# Nanobody variants against a NUDIX domain-containing protein

The target is a NUDIX domain-containing protein.

Target sequence: MKTQKFPHPTVGALIFNPEGKMLLVRTHKFHNKYVVPGGHIEVGEKMTDALIREAKEETGLDIYDLEFIFFQEFIQNKSFWKNMHFIFFDFACKTDSSDVILNNEAQSYVWVTLDEALELPIDSYTGNAIRELMKKREK

Starting nanobody, numbered sequentially rather than by an antibody scheme: QVQLVESGGGLVRTGGSLRLSCAASGSIDLIFLFKWYRQAPGLQREWIATIDNDGEIEYASSVEGRFTGSRENEETVYLYLNNLEPEDTAVYYCEVSLGPRGPSYWGQGTQVTVSS

All structures and effects on binding are computed, so they are presumably sensible estimates, not measurements.

## G55N, G99R and P100K

The starting binder has no reliable placement on the target. If we make G55N in CDR2, with G99R and P100K in CDR3, do we lose affinity?

Prediction: Yes, affinity falls. This variant cannot be placed either, so contacts offer no explanation. The start remains the parent.

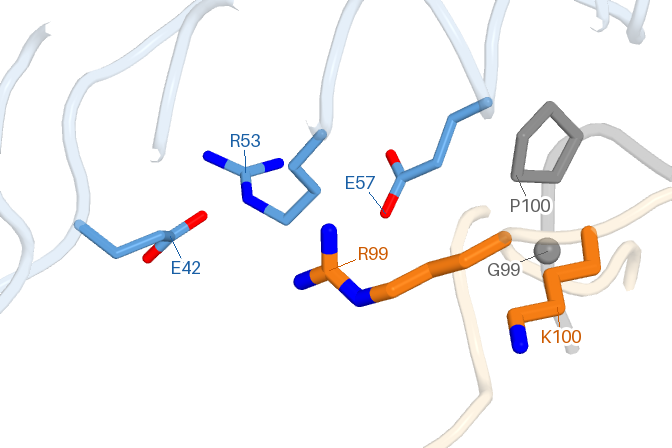
P100K and G99R near target Glu42, Arg53 and Glu57 (blue), with old side chains (gray) overlaid on the pose of the new (orange). These views use one predicted model apiece and draw its polar contacts as dashes; the text follows the consensus of the predictions, so the two can differ.

## I28T

Binder Ile28, in CDR1, has no assignable contacts. What happens to binding when the binder carries I28T?

Prediction: Binding probably improves greatly, and this becomes the parent. The binder now has a defined position, with its Thr28 backbone hydrogen-bonded to target Lys82. A smaller, polar side chain may favor a suitable loop shape.

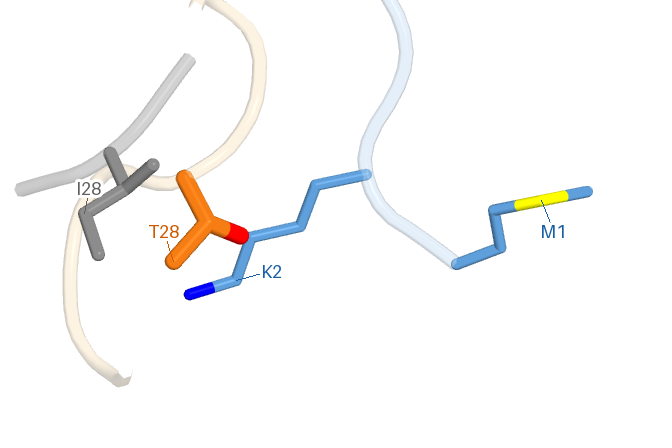
I28T beside target Met1 and Lys2.

## G26W

The backbone of CDR1 Gly26 hydrogen-bonds to target Lys2. Does binding get worse or better with G26W?

Prediction: Worse, most likely. Trp26 finds no lasting partner, and CDR1 trades contacts with target Lys2, Thr3 and Lys82 for Trp81 and Met84. The bulky ring may rearrange the loop.

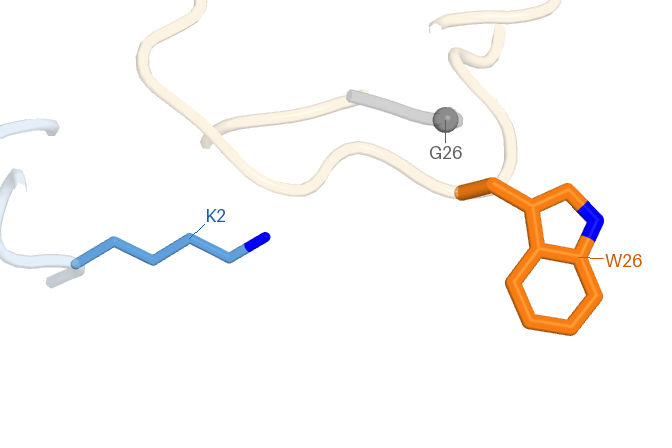
G26W beside target Lys2.

## R101W

CDR3 Arg101 forms a salt bridge with target Asp90, hydrogen-bonds to target Thr10 and the Val11 backbone, and rests against Gly39 and Phe88. If we make R101W, do we lose affinity?

Prediction: Yes, affinity falls sharply, and the binder's placement becomes uncertain. Tryptophan presumably cannot replace arginine's charge and hydrogen bonds.

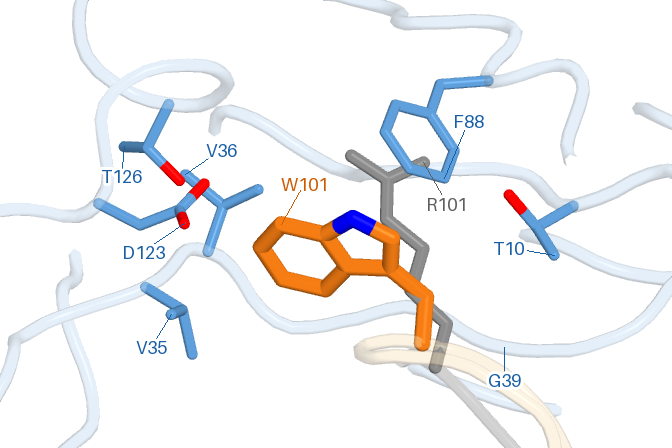
R101W among target Thr10, Gly39 and Phe88.

## R101T, G102T and P103A

Following binder Arg101 and its salt bridge, the Gly102 backbone bonds to target Lys29 and His40, while Pro103 grazes target His40 and Glu105. What happens to binding with R101T, G102T and P103A?

Prediction: Binding probably deteriorates severely, with no dependable pose. Losing arginine could suffice, although the other substitutions may also reshape CDR3.

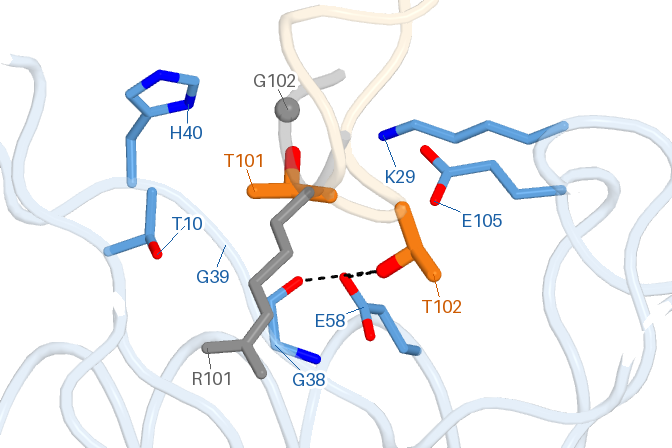
R101T and G102T near target Thr10, Lys29 and His40.

## L33V and E58D

CDR1 Leu33 lies against target Lys29, and CDR2 Glu58 hydrogen-bonds to target His31. Is binding worse or better with L33V and E58D?

Prediction: Better, most likely, and both carry forward. The shorter side chains keep their partners. Binder Thr50 gains a hydrogen bond to the target His28 backbone and binder Asp52 gains one to His31, while binder Asn53 loses its bond to target Ser79. Shortening may let CDR2 settle closer.

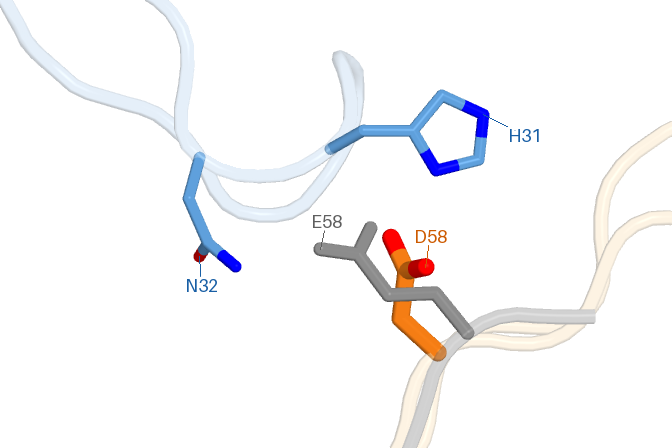
E58D beside target His31 and Asn32.

## V33I, D52E and P100A

Binder Val33 touches target Lys29, and Asp52 bonds to target His31. Binder Pro100 nestles among target Phe30, Phe74, Phe86 and Phe88. If we make V33I, D52E and P100A, do we lose affinity?

Prediction: Yes, a great deal, and no trustworthy pose remains. Removing proline's rigid ring from the aromatic cluster is a plausible cause, though it is not tested alone.

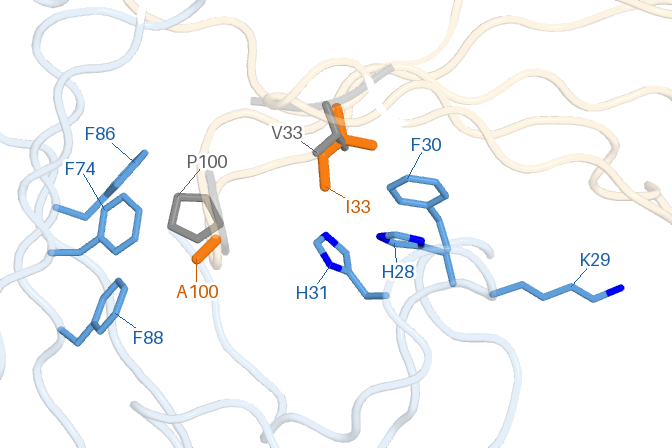
P100A and V33I with target Lys29, Phe30, Phe74, Phe86 and Phe88.

## D29E, D52F and D54P

CDR1 Asp29 touches target Lys2 and Thr3. In CDR2, Asp52 bonds to target His31 and Asp54 brushes target Gln76. What happens to binding with D29E, D52F and D54P?

Prediction: Binding probably improves, giving a new parent. Glu29 also reaches target Gln4, Phe52 covers target Lys29 and His31, and Pro54 meets target Phe80 and Trp81. Binder Glu56 gains a hydrogen bond to His31. Added nonpolar contact may outweigh the hydrogen bonds lost at binder positions 50, 52 and 53.

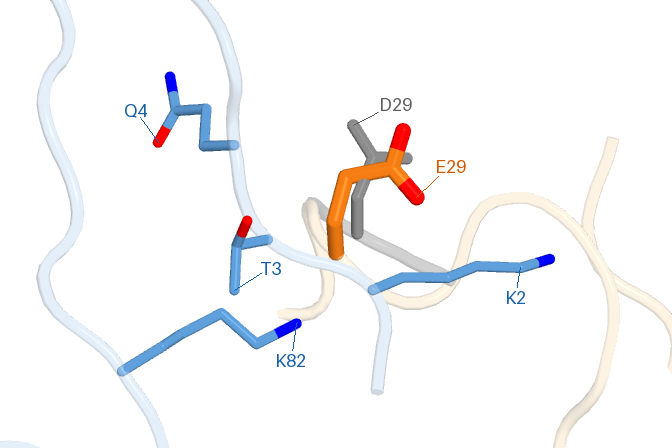
D29E beside target Lys2, Thr3 and Gln4.

## F32W, P100W and R101Q

CDR1 Phe32 contacts target Phe30, Phe74 and Met84. Binder Pro100 occupies the aromatic cluster, and Arg101 pairs with target Asp90. Does binding get worse or better with F32W, P100W and R101Q?

Prediction: Much worse, most likely, with no clear placement. The tryptophans may overcrowd the cluster, and neutral glutamine cannot form the salt bridge.

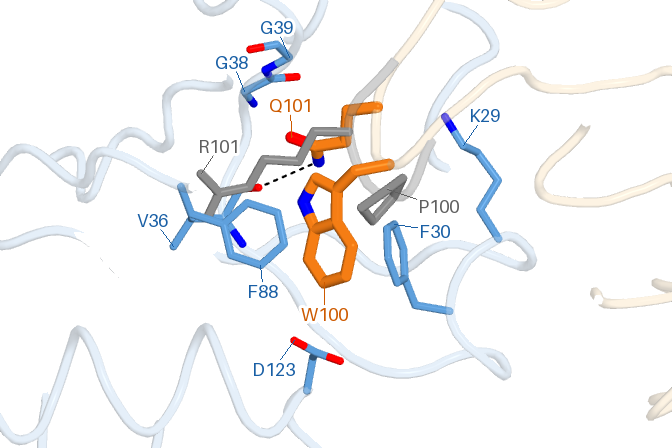
R101Q and P100W near target Phe30, Gly39 and Phe88.

## G99W, P100I and P103T

In CDR3, Gly99 skims target Lys29, His40, Met84 and Phe86, Pro100 meets the phenylalanines, and Pro103 touches target His40. If we make G99W, P100I and P103T, do we lose affinity?

Prediction: Yes, affinity drops steeply. The pose is unreliable even with Arg101 retained, suggesting that the loop's shape and bulk matter too.

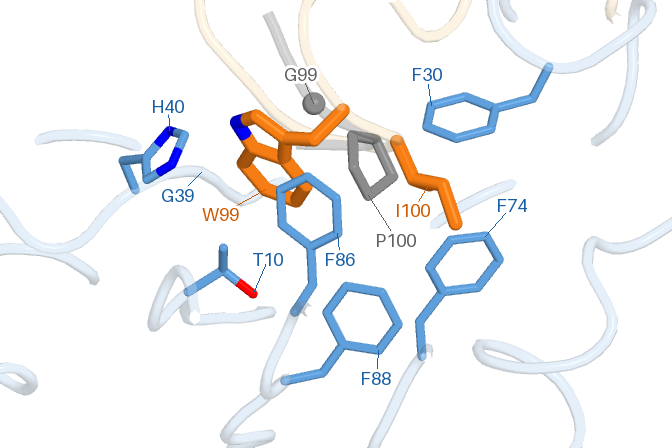
P100I and G99W near target Phe30, His40 and Phe86.

## T28R, G102D and P103E

Through their backbones, binder Thr28 bonds to target Lys82, and binder Gly102 to target Lys29 and His40. Pro103 also touches that histidine. What happens to binding with T28R, G102D and P103E?

Prediction: Binding probably deteriorates. Arg28 only grazes target Lys2 and Thr3, Asp102 keeps just the Lys29 bond, and Glu103 approaches target Glu57. Lost hydrogen bonds and charge repulsion may both contribute.

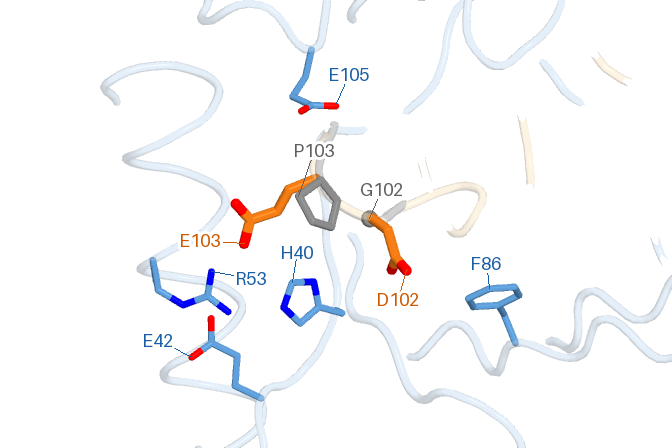
G102D and P103E near target His40, Glu42 and Arg53.

## D58T

CDR2 Asp58 rests against target His31 and hydrogen-bonds to it. Can you tell me whether binding gets worse or better with D58T?

Prediction: Worse, most likely. Thr58 hardly reaches the histidine. Both aspartate and glutamate make the hydrogen bond, so a carboxylate seems to suit this spot.

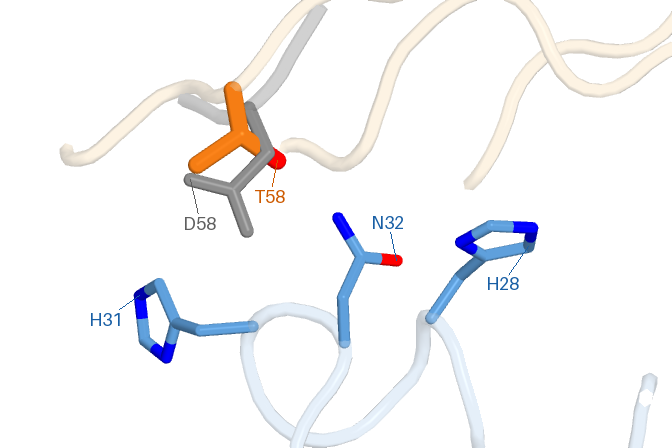
D58T beside target His28, His31 and Asn32.

## E29Y, L30D and F52D

Binder Glu29 lies along target Lys2 to Gln4, Leu30 touches target Gln4 and Phe86, and Phe52 covers target Lys29 and His31. If we make E29Y, L30D and F52D, do we lose affinity?

Prediction: Yes, affinity falls heavily despite new contacts. Tyr29 meets target His8, Asp30 forms a salt bridge with target Lys5, and Asp52 bonds to target His31. Binder Gly26 and Thr28 lose their backbone bonds. Replacing hydrophobic side chains with charges may cost more than the new pairings return.

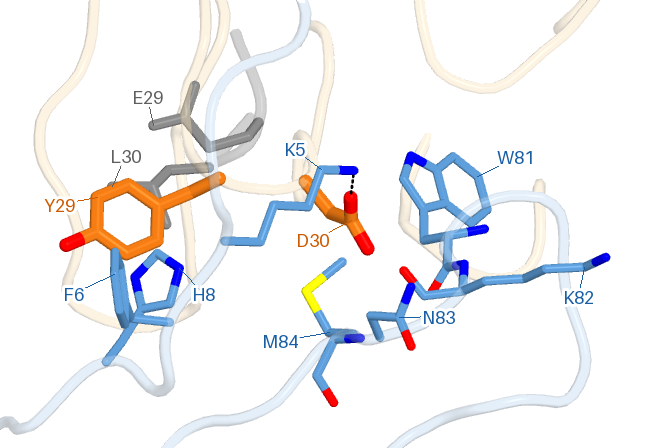
L30D and E29Y near target Lys5, His8 and Met84.

## E56Q, L98I and R101I

CDR2 Glu56 bonds to target His31. In CDR3, the Leu98 backbone bonds to target His40, and Arg101 pairs with target Asp90. What happens to binding with E56Q, L98I and R101I?

Prediction: Binding probably deteriorates greatly. As with the other variants lacking Arg101, no reliable pose emerges, making that substitution the leading suspect.

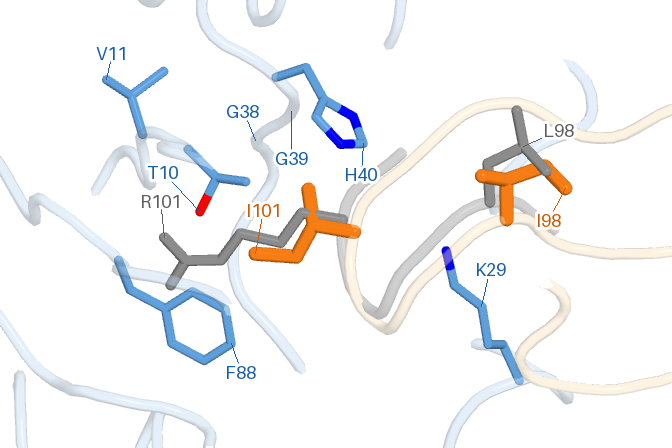
R101I and L98I near target Thr10, Val11 and His40.

## E29Y and L30I

Binder Glu29 contacts the target's N-terminal segment, and Leu30 touches target Gln4 and Phe86. Is binding worse or better with E29Y and L30I?

Prediction: Most likely neither, so the parent stays. Tyr29 hydrogen-bonds to target His8, and Ile30 meets target Lys2, Trp81 and Met84, perhaps offsetting lost contacts. Since tyrosine is tolerated here, L30D or F52D more plausibly explains the large loss when they accompany it.

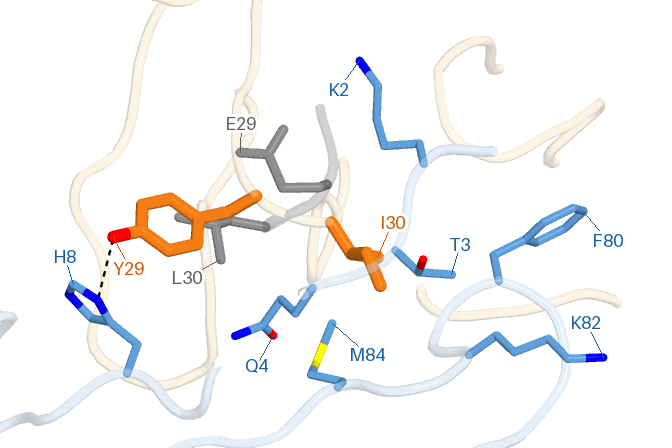
L30I and E29Y near target Lys2, His8 and Met84.

## E29D

Binder Glu29 touches target Lys2, Thr3 and Gln4. If we make E29D, do we lose affinity?

Prediction: No, affinity is roughly kept, and the parent is unchanged. Asp29 gives up Gln4 but gains a backbone bond to target Lys82. This suggests that the gain with D29E, D52F and D54P comes mainly from CDR2.

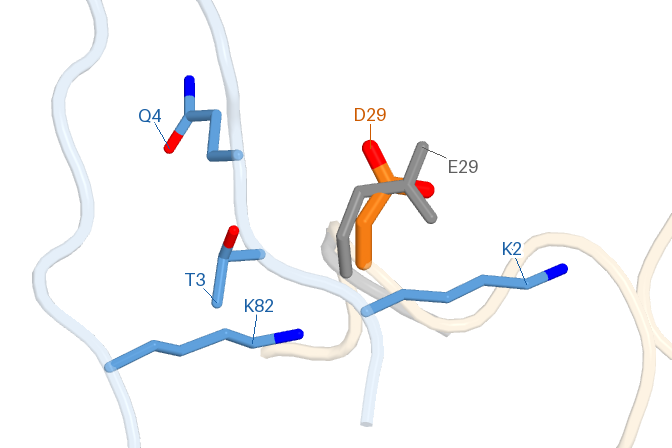
E29D beside target Lys2, Thr3, Gln4 and Lys82.

## K35M and P54D

CDR1 Lys35 lies against target His28 and Lys29, and CDR2 Pro54 against target Phe80 and Trp81. What happens to binding with K35M and P54D?

Prediction: Binding probably improves, and both are kept. Met35 still touches target Lys29, and Asp54 target Phe80. Binder Thr50 and Asn53 regain hydrogen bonds to the target's His28 backbone and Gln76, respectively. Removing a positive charge beside Lys29 may help, though neither substitution is tested alone.

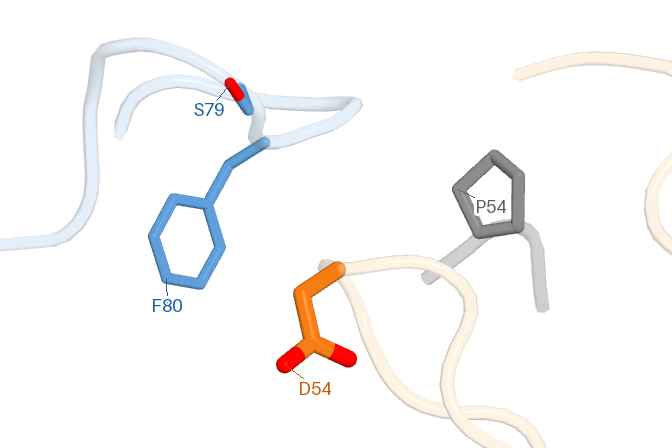
P54D near target Ser79 and Phe80, with the old binder overlaid on the new pose.

## What does this target want from a binder?

The best design carries I28T, D29E, L33V, K35M, D52F and E58D, and is predicted to bind far better than the start.

Its sequence: QVQLVESGGGLVRTGGSLRLSCAASGSTELIFVFMWYRQAPGLQREWIATIFNDGEIDYASSVEGRFTGSRENEETVYLYLNNLEPEDTAVYYCEVSLGPRGPSYWGQGTQVTVSS

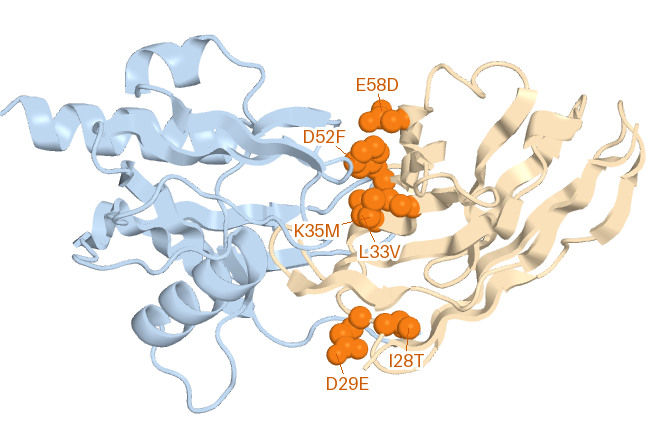
The final complex, with the target pale blue, the binder pale orange and side chains that differ from the start as orange spheres.

The predictions favor a CDR3 with Arg101 paired to target Asp90 and a compact Pro100 against the target's phenylalanine cluster, which binder Phe32 also touches. They favor threonine over isoleucine at binder position 28, the only single substitution to bring a large gain.

Around target Lys29 and His31, they favor a carboxylate at binder position 58. Binder Val33, Met35 and Phe52 suit this patch too, on evidence from combined substitutions only. Binder position 29 is tolerant, while position 30 seems to prefer a hydrophobic side chain.

The predictions argue against replacing Arg101, putting tryptophan at binder position 26, or trading the glycines and prolines of CDR3 for bulky or acidic residues.